# Reading a nanobody interface with acyl-CoA binding protein

Target, acyl-CoA binding protein from Morchella: MTSAEFDAAVTAVNSFKKMPSQDDALLFYAYFKTAKFGKPTDGRPGLFDMKGRYKYDAWAKAADELSPEEAQKKYIELYESKKADYEN

Starting nanobody: QVQLQESGGGLVEAGGSLRLSCLGSGLTFSTLYMGWFRQAPGKEREFVASINSNGSSTNYADSVKGRFTISRDNAKNTVYLQMSSLKPEDTAVYYCAGGYLWLFDVWGQGTQVTVSS

This is the structural model for those sequences.
């Protein structure tokens, strides 16, 4: 279902020592959710949950553009491009 | 699916100390970014502290730096918040949260901390 390379990237990202920017964190989140779950299965959160709406919208956009397999590749590419910024 | 349960809240005098615990259930606890948030009456929930999955990195809100320490014990599926030099303005419901990176998807029910003068 997910590749070993994707799984290793996820582990590395969750161990980053520096907190990613809000934009980068949303991209990692969106690609991760698309890679693992495809399209969102729950409805869009209401206005009372604005942080949930940001997460949902990022996920929905990625899933609209990418298959789960493509999202794995995008996650790995993002990790490789950003790891120097966040890993230490 | 991970479930989170806070404990350790209560009434404490200003200047005192208190340790909150957050017990996680689920096999993926050790992979989660974990954090503490708090919500005082009439205010929005605010970030307090976070810790990455292996505990090698922590982050704190400015208002608690030097007084609060987040830590975790992945063997016990537990995250801690050690609170020292407590002030009345620290009075709040404290929530444990977990997620991927700092994007928290899972929340506990909260534990009340009340700091009296």

The target's site combines helical residues, including Val13, Asn14, Ala25, Phe28, Tyr29, Phe32, Lys33 and Lys55, with loop residues Phe16, Lys17, Met19 and Pro20. All structures and binding effects here come from computation, not experiment.

Numbering is sequential along each chain, without an antibody scheme. Mutations are always in the nanobody, and the parent is the best design so far.

## 1. N59D

Q: Asn59 in CDR2 only grazes target Met19. What does a negative charge do here?

A: Predicted binding is essentially unchanged, and the parent stays. Asp59 makes no lasting contact, suggesting a peripheral position.

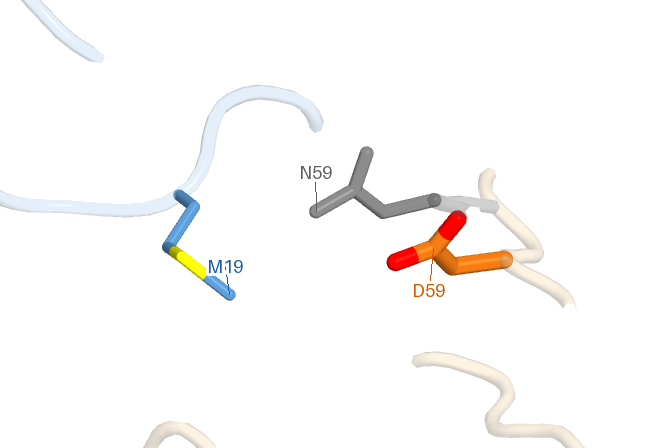
N59D near target Met19, with the old side chain gray, the new one orange and target residues blue. The close-ups each come from a single predicted structure, whose polar contacts are dashed; the description keeps to bonds found in a majority of the models.

## 2. S50N+L101E+L103G

Q: Ser50 in CDR2 has no stable contact. In CDR3, Leu101 packs against target Val13, Pro20, Ala25 and Phe28, and Leu103 against Ala25, Leu26, Tyr29 and Lys55. What follows from replacing all three?

A: The variant is a far poorer predicted binder and cannot be placed reliably. Charge at 101 and no side chain at 103 plausibly spoil hydrophobic packing, though neither is tested alone.

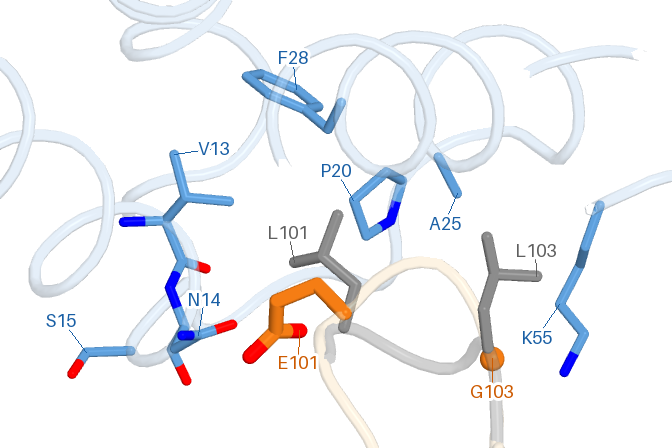
L101E+L103G overlaid on the parent's pose, near target Val13, Ala25, Phe28 and Lys55.

## 3. Y100V

Q: Tyr100 in CDR3 rests against target Phe32. How does valine compare?

A: The variant is expected to be a stronger binder and becomes the parent. Val100 touches target Phe28 and Tyr29 as well as Phe32. A compact, branched side chain probably nestles among these rings more easily.

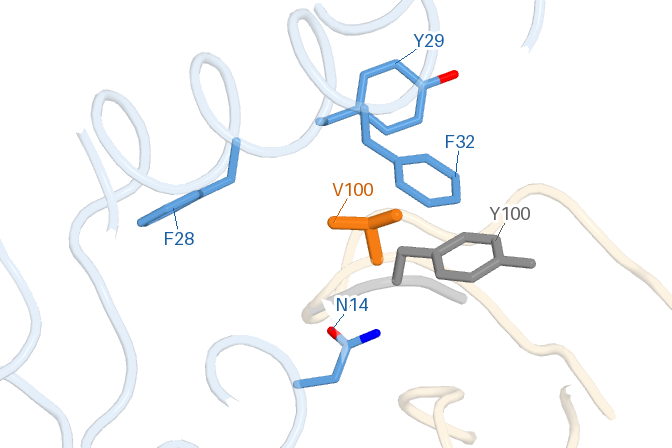
Y100V beside target Phe28, Tyr29 and Phe32.

## 4. L32Y+S56V+N59Q

Q: Leu32 in CDR1 brushes target Asn14, while in CDR2 Ser56 meets target Lys17 and Asn59 grazes Met19. What do larger residues do?

A: The combination is computed to be strongly unfavorable and is dropped. No reliable binding geometry emerges, so contacts cannot identify the cause.

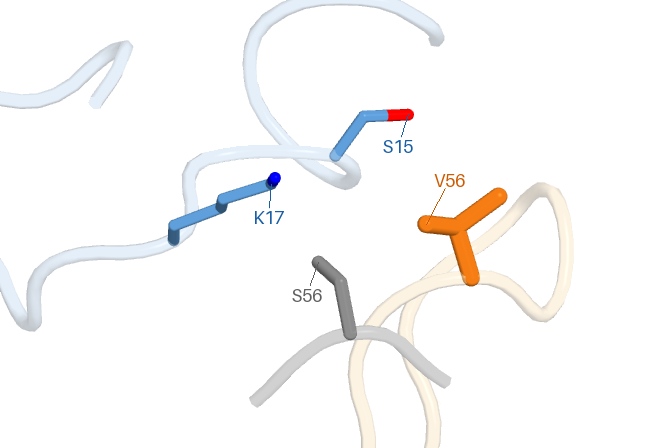
S56V near target Ser15 and Lys17.

## 5. S53A+W102D

Q: Ser53 in CDR2 hydrogen-bonds to the backbone of target Asn14 and Ser15. Trp102 in CDR3 lies against target Met19, Gln22 and Ala25. What happens with smaller residues?

A: This much better predicted binder becomes the parent. Ala53 keeps its packing and backbone-to-backbone bond with target Asn14, while Asp102 touches only Met19. Binder Tyr33 now reaches target Met19, Asn54 meets target Ser15, and Gly99's backbone bonds to target Asn14. The loops may settle more closely, but neither mutation can be credited alone.

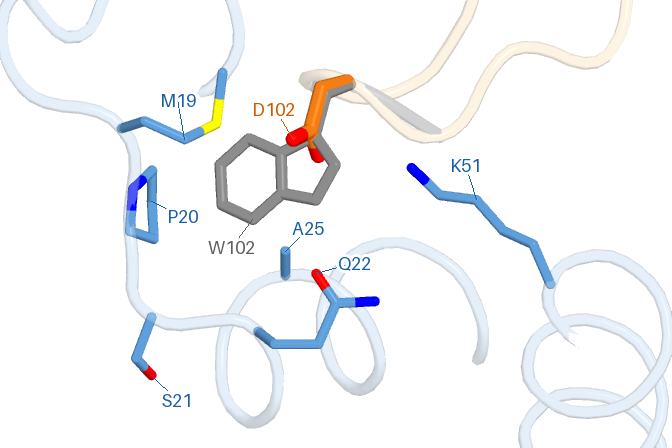
W102D near target Met19, Gln22, Ala25 and Lys51.

## 6. Y33L

Q: Tyr33 in CDR1 packs against target Met19. How does leucine fare?

A: A weaker binder is expected, so Tyr33 stays. Leu33 touches target Asn14 instead, and binder Asn52 loses its bond to target Phe16. New contacts with target Val10 and Lys33 apparently do not compensate. The longer aromatic side chain may be needed to reach the methionine.

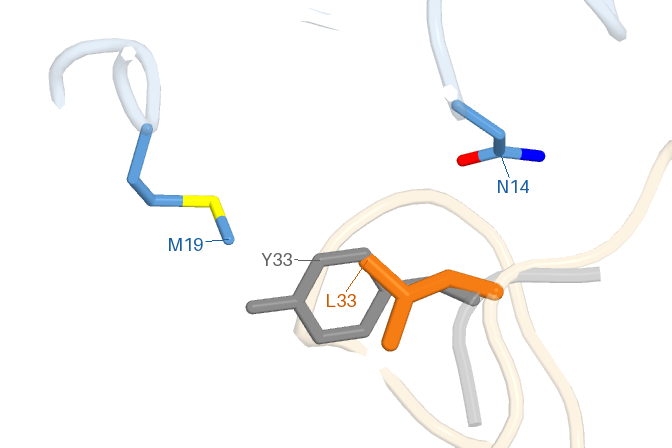
Y33L with target Asn14 and Met19.

## 7. N54K

Q: Asn54 in CDR2 sits against target Ser15. What does a long, positive side chain do?

A: The mutation is computed to be unfavorable and is discarded. Lys54 adds packing with target Thr11 and a backbone bond to Ser15, but binder Asn52 loses its bonds to the backbone of target Ser15 and Phe16. The new contacts may pull CDR2 out of position.

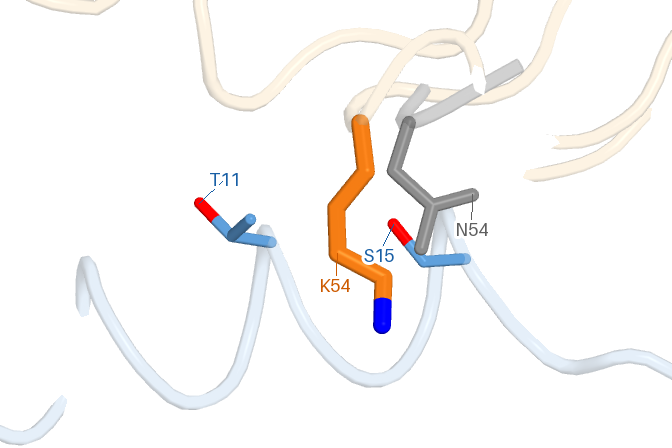
N54K beside target Thr11 and Ser15.

## 8. L101W

Q: Leu101 sits among target Val13, Met19, Pro20, Ala25 and Phe28, its backbone bonded to Asn14. What does tryptophan do there?

A: The result is a much poorer predicted binder, and leucine stays. Trp101 leaves target Ala25 and Phe28 for Phe16 and Lys18. Binder Asp102 gains a salt bridge to target Lys51, but Tyr33 loses target Met19 and Gly99 loses target Asn14. The ring is probably too bulky for leucine's niche.

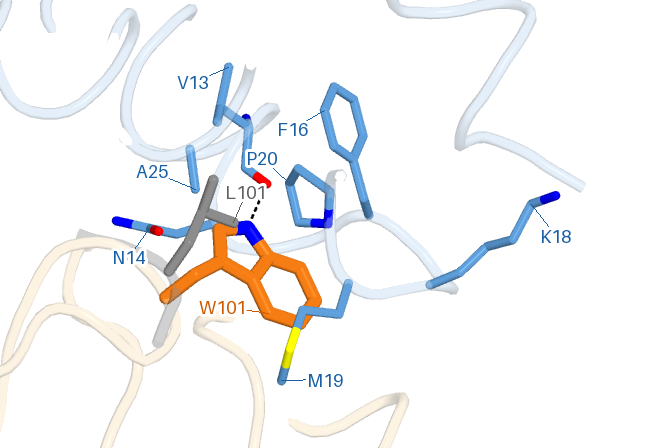
L101W among target Val13, Phe16, Lys18, Met19 and Pro20.

## 9. N54L

Q: The parent still has Asn54 against target Ser15. How does a hydrophobic replacement fare?

A: It is expected to be a weaker binder and is not kept. Like lysine, Leu54 reaches target Thr11 and bonds through its backbone to Ser15. Binder Asn52 again loses target Phe16, and Leu101 loses target Phe28. Since charged and neutral replacements behave alike, asparagine may help shape the loop.

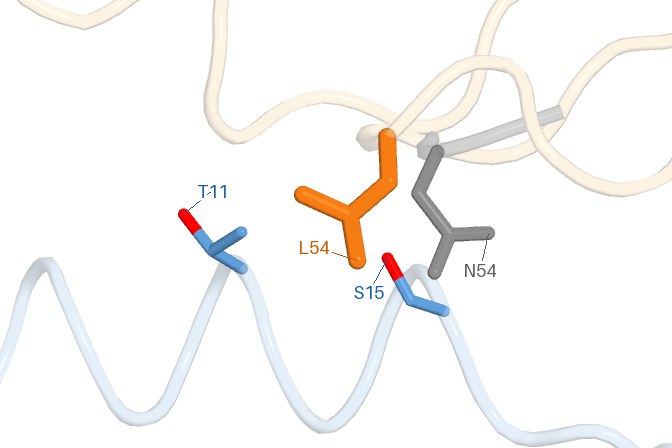
N54L beside target Thr11 and Ser15.

## 10. V100T

Q: Val100 touches target Phe28, Tyr29 and Phe32. What if a hydroxyl replaces a methyl group?

A: The change is computed to be roughly neutral, and valine stays. Thr100 retains target Phe28 and Tyr29 but not Phe32, suggesting that branched shape matters more than strict hydrophobicity. Binder Asn52 and Leu101 lose target Phe16 and Phe28 here too, so those losses alone cannot explain the previous outcome.

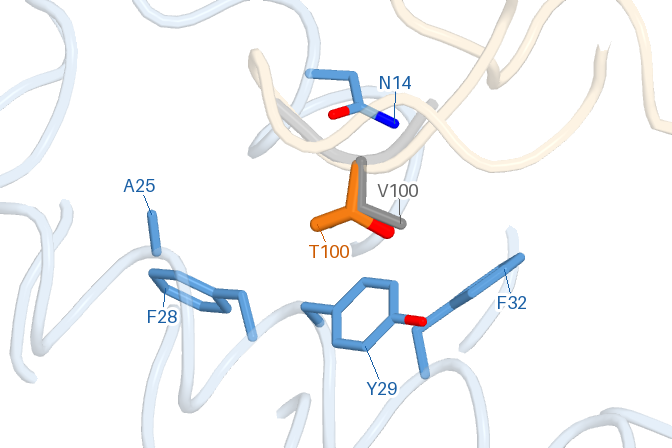
V100T near target Phe28, Tyr29 and Phe32.

## 11. A53H+L103Y+D105A

Q: Ala53 adjoins target Asn14, and Leu103 lies against target Ala25, Leu26, Tyr29 and Lys55. Asp105 in CDR3 pairs with target Lys33 and Lys55. What comes of adding rings and removing the charge?

A: The variant is a far poorer predicted binder, with no dependable placement, and is dropped. Crowding and lost salt bridges could both contribute.

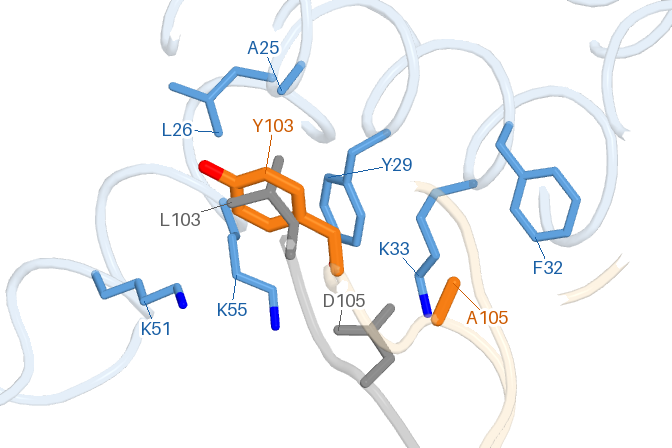
L103Y+D105A near target Leu26, Tyr29, Lys33 and Lys55.

## 12. N52T+L101V+D105E

Q: Asn52 in CDR2 bonds to the backbone of target Ser15 and Phe16, Leu101 occupies its hydrophobic niche, and Asp105 pairs with target lysines. How do chemically similar residues fare?

A: Together they are computed to be highly unfavorable, and the parent stays. Thr52 lacks those hydrogen bonds, and Val101 loses target Val13, Met19 and Phe28. Glu105 preserves the salt bridges, making the shortened side chains the likelier causes.

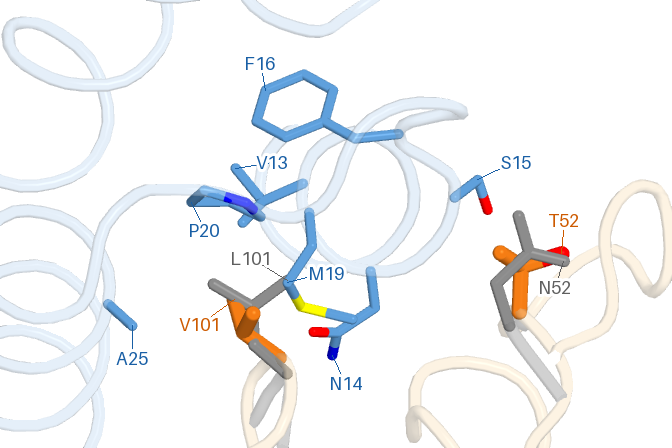
L101V+N52T near target Val13, Ser15, Phe16 and Pro20.

## 13. T31S+S57A+V100I

Q: Thr31 in CDR1 touches target Thr11 and Asn14, Ser57 in CDR2 bonds to target Lys17's backbone, and Val100 meets the target's aromatic patch. What do these small adjustments do?

A: A stronger binder is expected, and it becomes the parent. Ser31 and Ile100 keep the same partners, while Ala57 packs against target Lys17 without the hydrogen bond. Isoleucine may fill the patch better, but the contacts do not explain the gain or single out a mutation.

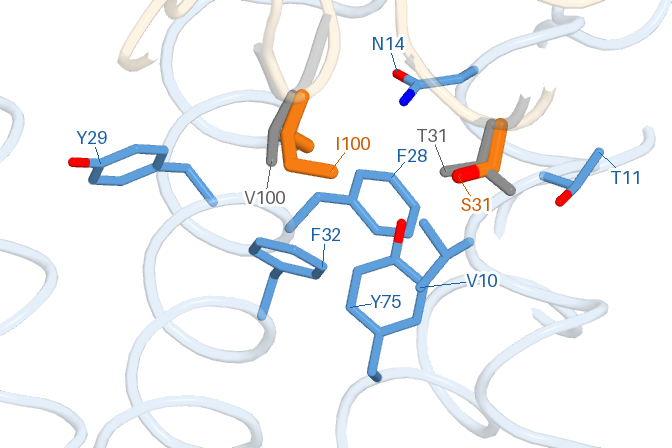
V100I+T31S with target Thr11, Asn14, Phe28, Tyr29 and Phe32.

## 14. D105S

Q: Asp105 hydrogen-bonds to target Tyr29 and forms salt bridges with Lys33 and Lys55. What does serine do in its place?

A: It gives a poorer predicted binder, so aspartate stays. Ser105 only skims those residues, and binder Ala57 loses target Lys17. Negative charge likely matters between the lysines.

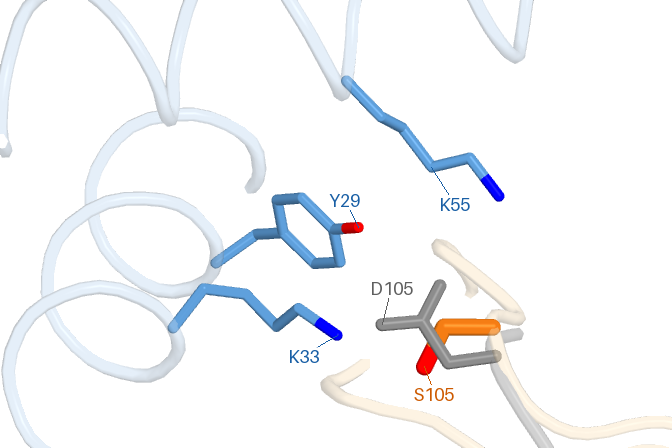
D105S near target Tyr29, Lys33 and Lys55.

## 15. L32R

Q: Binder Leu32 makes only slight contact with target Asn14. What does arginine do?

A: The mutation is computed to be unfavorable and is not adopted. Arg32 reaches target Phe32, but binder Tyr33, Ala57 and Asp105 lose interactions with target Asn14, Lys17 and Tyr29, respectively. Accommodating the long side chain may shift the whole nanobody.

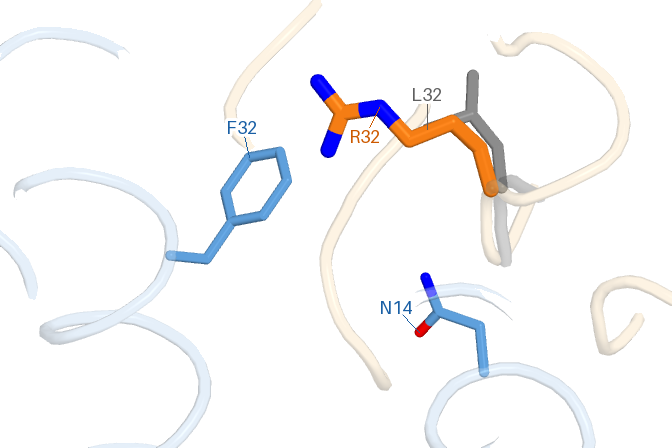
L32R near target Asn14 and Phe32.

## 16. I100H+L101Y

Q: Ile100 packs against target Phe28, Tyr29 and Phe32, while Leu101 spans target Val13 to Phe28. How do rings at both positions compare?

A: The variant is expected to be a much weaker binder and is set aside. His100 adds a hydrogen bond to target Tyr75, while Tyr101 trades target Ala25 and Phe28 for Phe16. Binder Tyr33 and Gly99 lose their contacts. The resemblance to L101W implicates bulk at 101, though histidine may contribute.

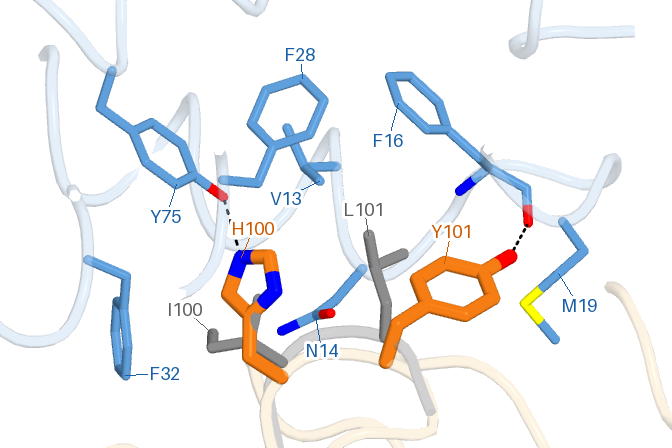
L101Y+I100H among target Val13, Phe16, Phe28, Phe32 and Tyr75.

## 17. L101R

Q: Leu101 contacts target Val13, Met19, Pro20, Ala25 and Phe28. What does a flexible, charged residue do here?

A: It makes a far poorer predicted binder, and the parent stays. Arg101 keeps its backbone bond to target Asn14 but packs only against Val13 and Pro20. Binder Tyr33 and Gly99 again disengage. The niche seems to need leucine's size as well as its nonpolar character.

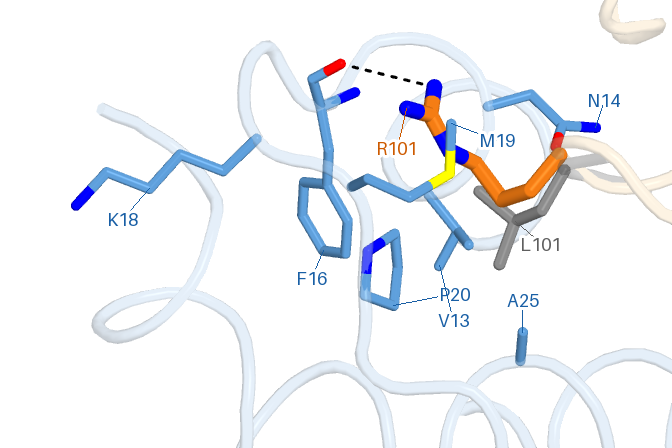
L101R near target Val13, Asn14, Met19 and Pro20.

## What this target wants

The best design is variant 13, a far better predicted binder than the start, with a confidently modelled interface. It carries T31S+S53A+S57A+V100I+W102D, its valine at 100 having come from Y100V.

Final nanobody: QVQLQESGGGLVEAGGSLRLSCLGSGLTFSSLYMGWFRQAPGKEREFVASINANGSATNYADSVKGRFTISRDNAKNTVYLQMSSLKPEDTAVYYCAGGILDLFDVWGQGTQVTVSS

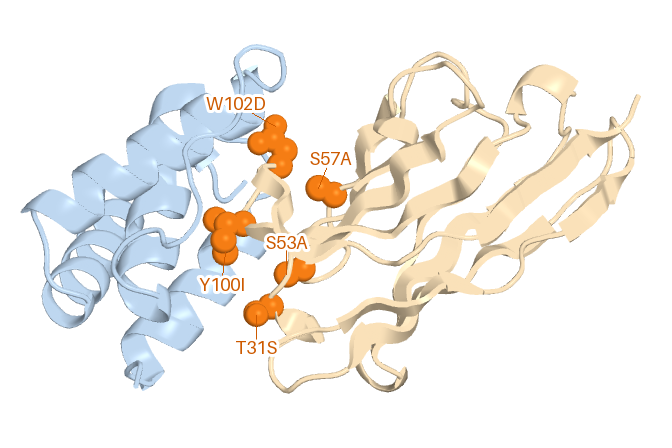
The final complex, with the target pale blue, the nanobody pale orange and side chains that differ from the start as orange spheres.

The predictions favor a close-fitting CDR3. Binder position 100 suits a compact, branched residue against target Phe28, Tyr29 and Phe32. Position 101 prefers leucine to every replacement tried, and 105 favors an acid between target Lys33 and Lys55. Leu103 packs against target Ala25, Leu26 and Tyr29, though it is never changed alone.

Around target Asn14 to Met19, the predictions favor binder Tyr33 and Asn54, with Asn52 bonding to the target's backbone. Ala53 and Asp102 are supported as a pair, and Ser31 and Ala57 only alongside Ile100. They argue against bulk or charge at 101, arginine at 32, and lysine or leucine at 54, where reaching new target residues can come at the cost of the existing fit.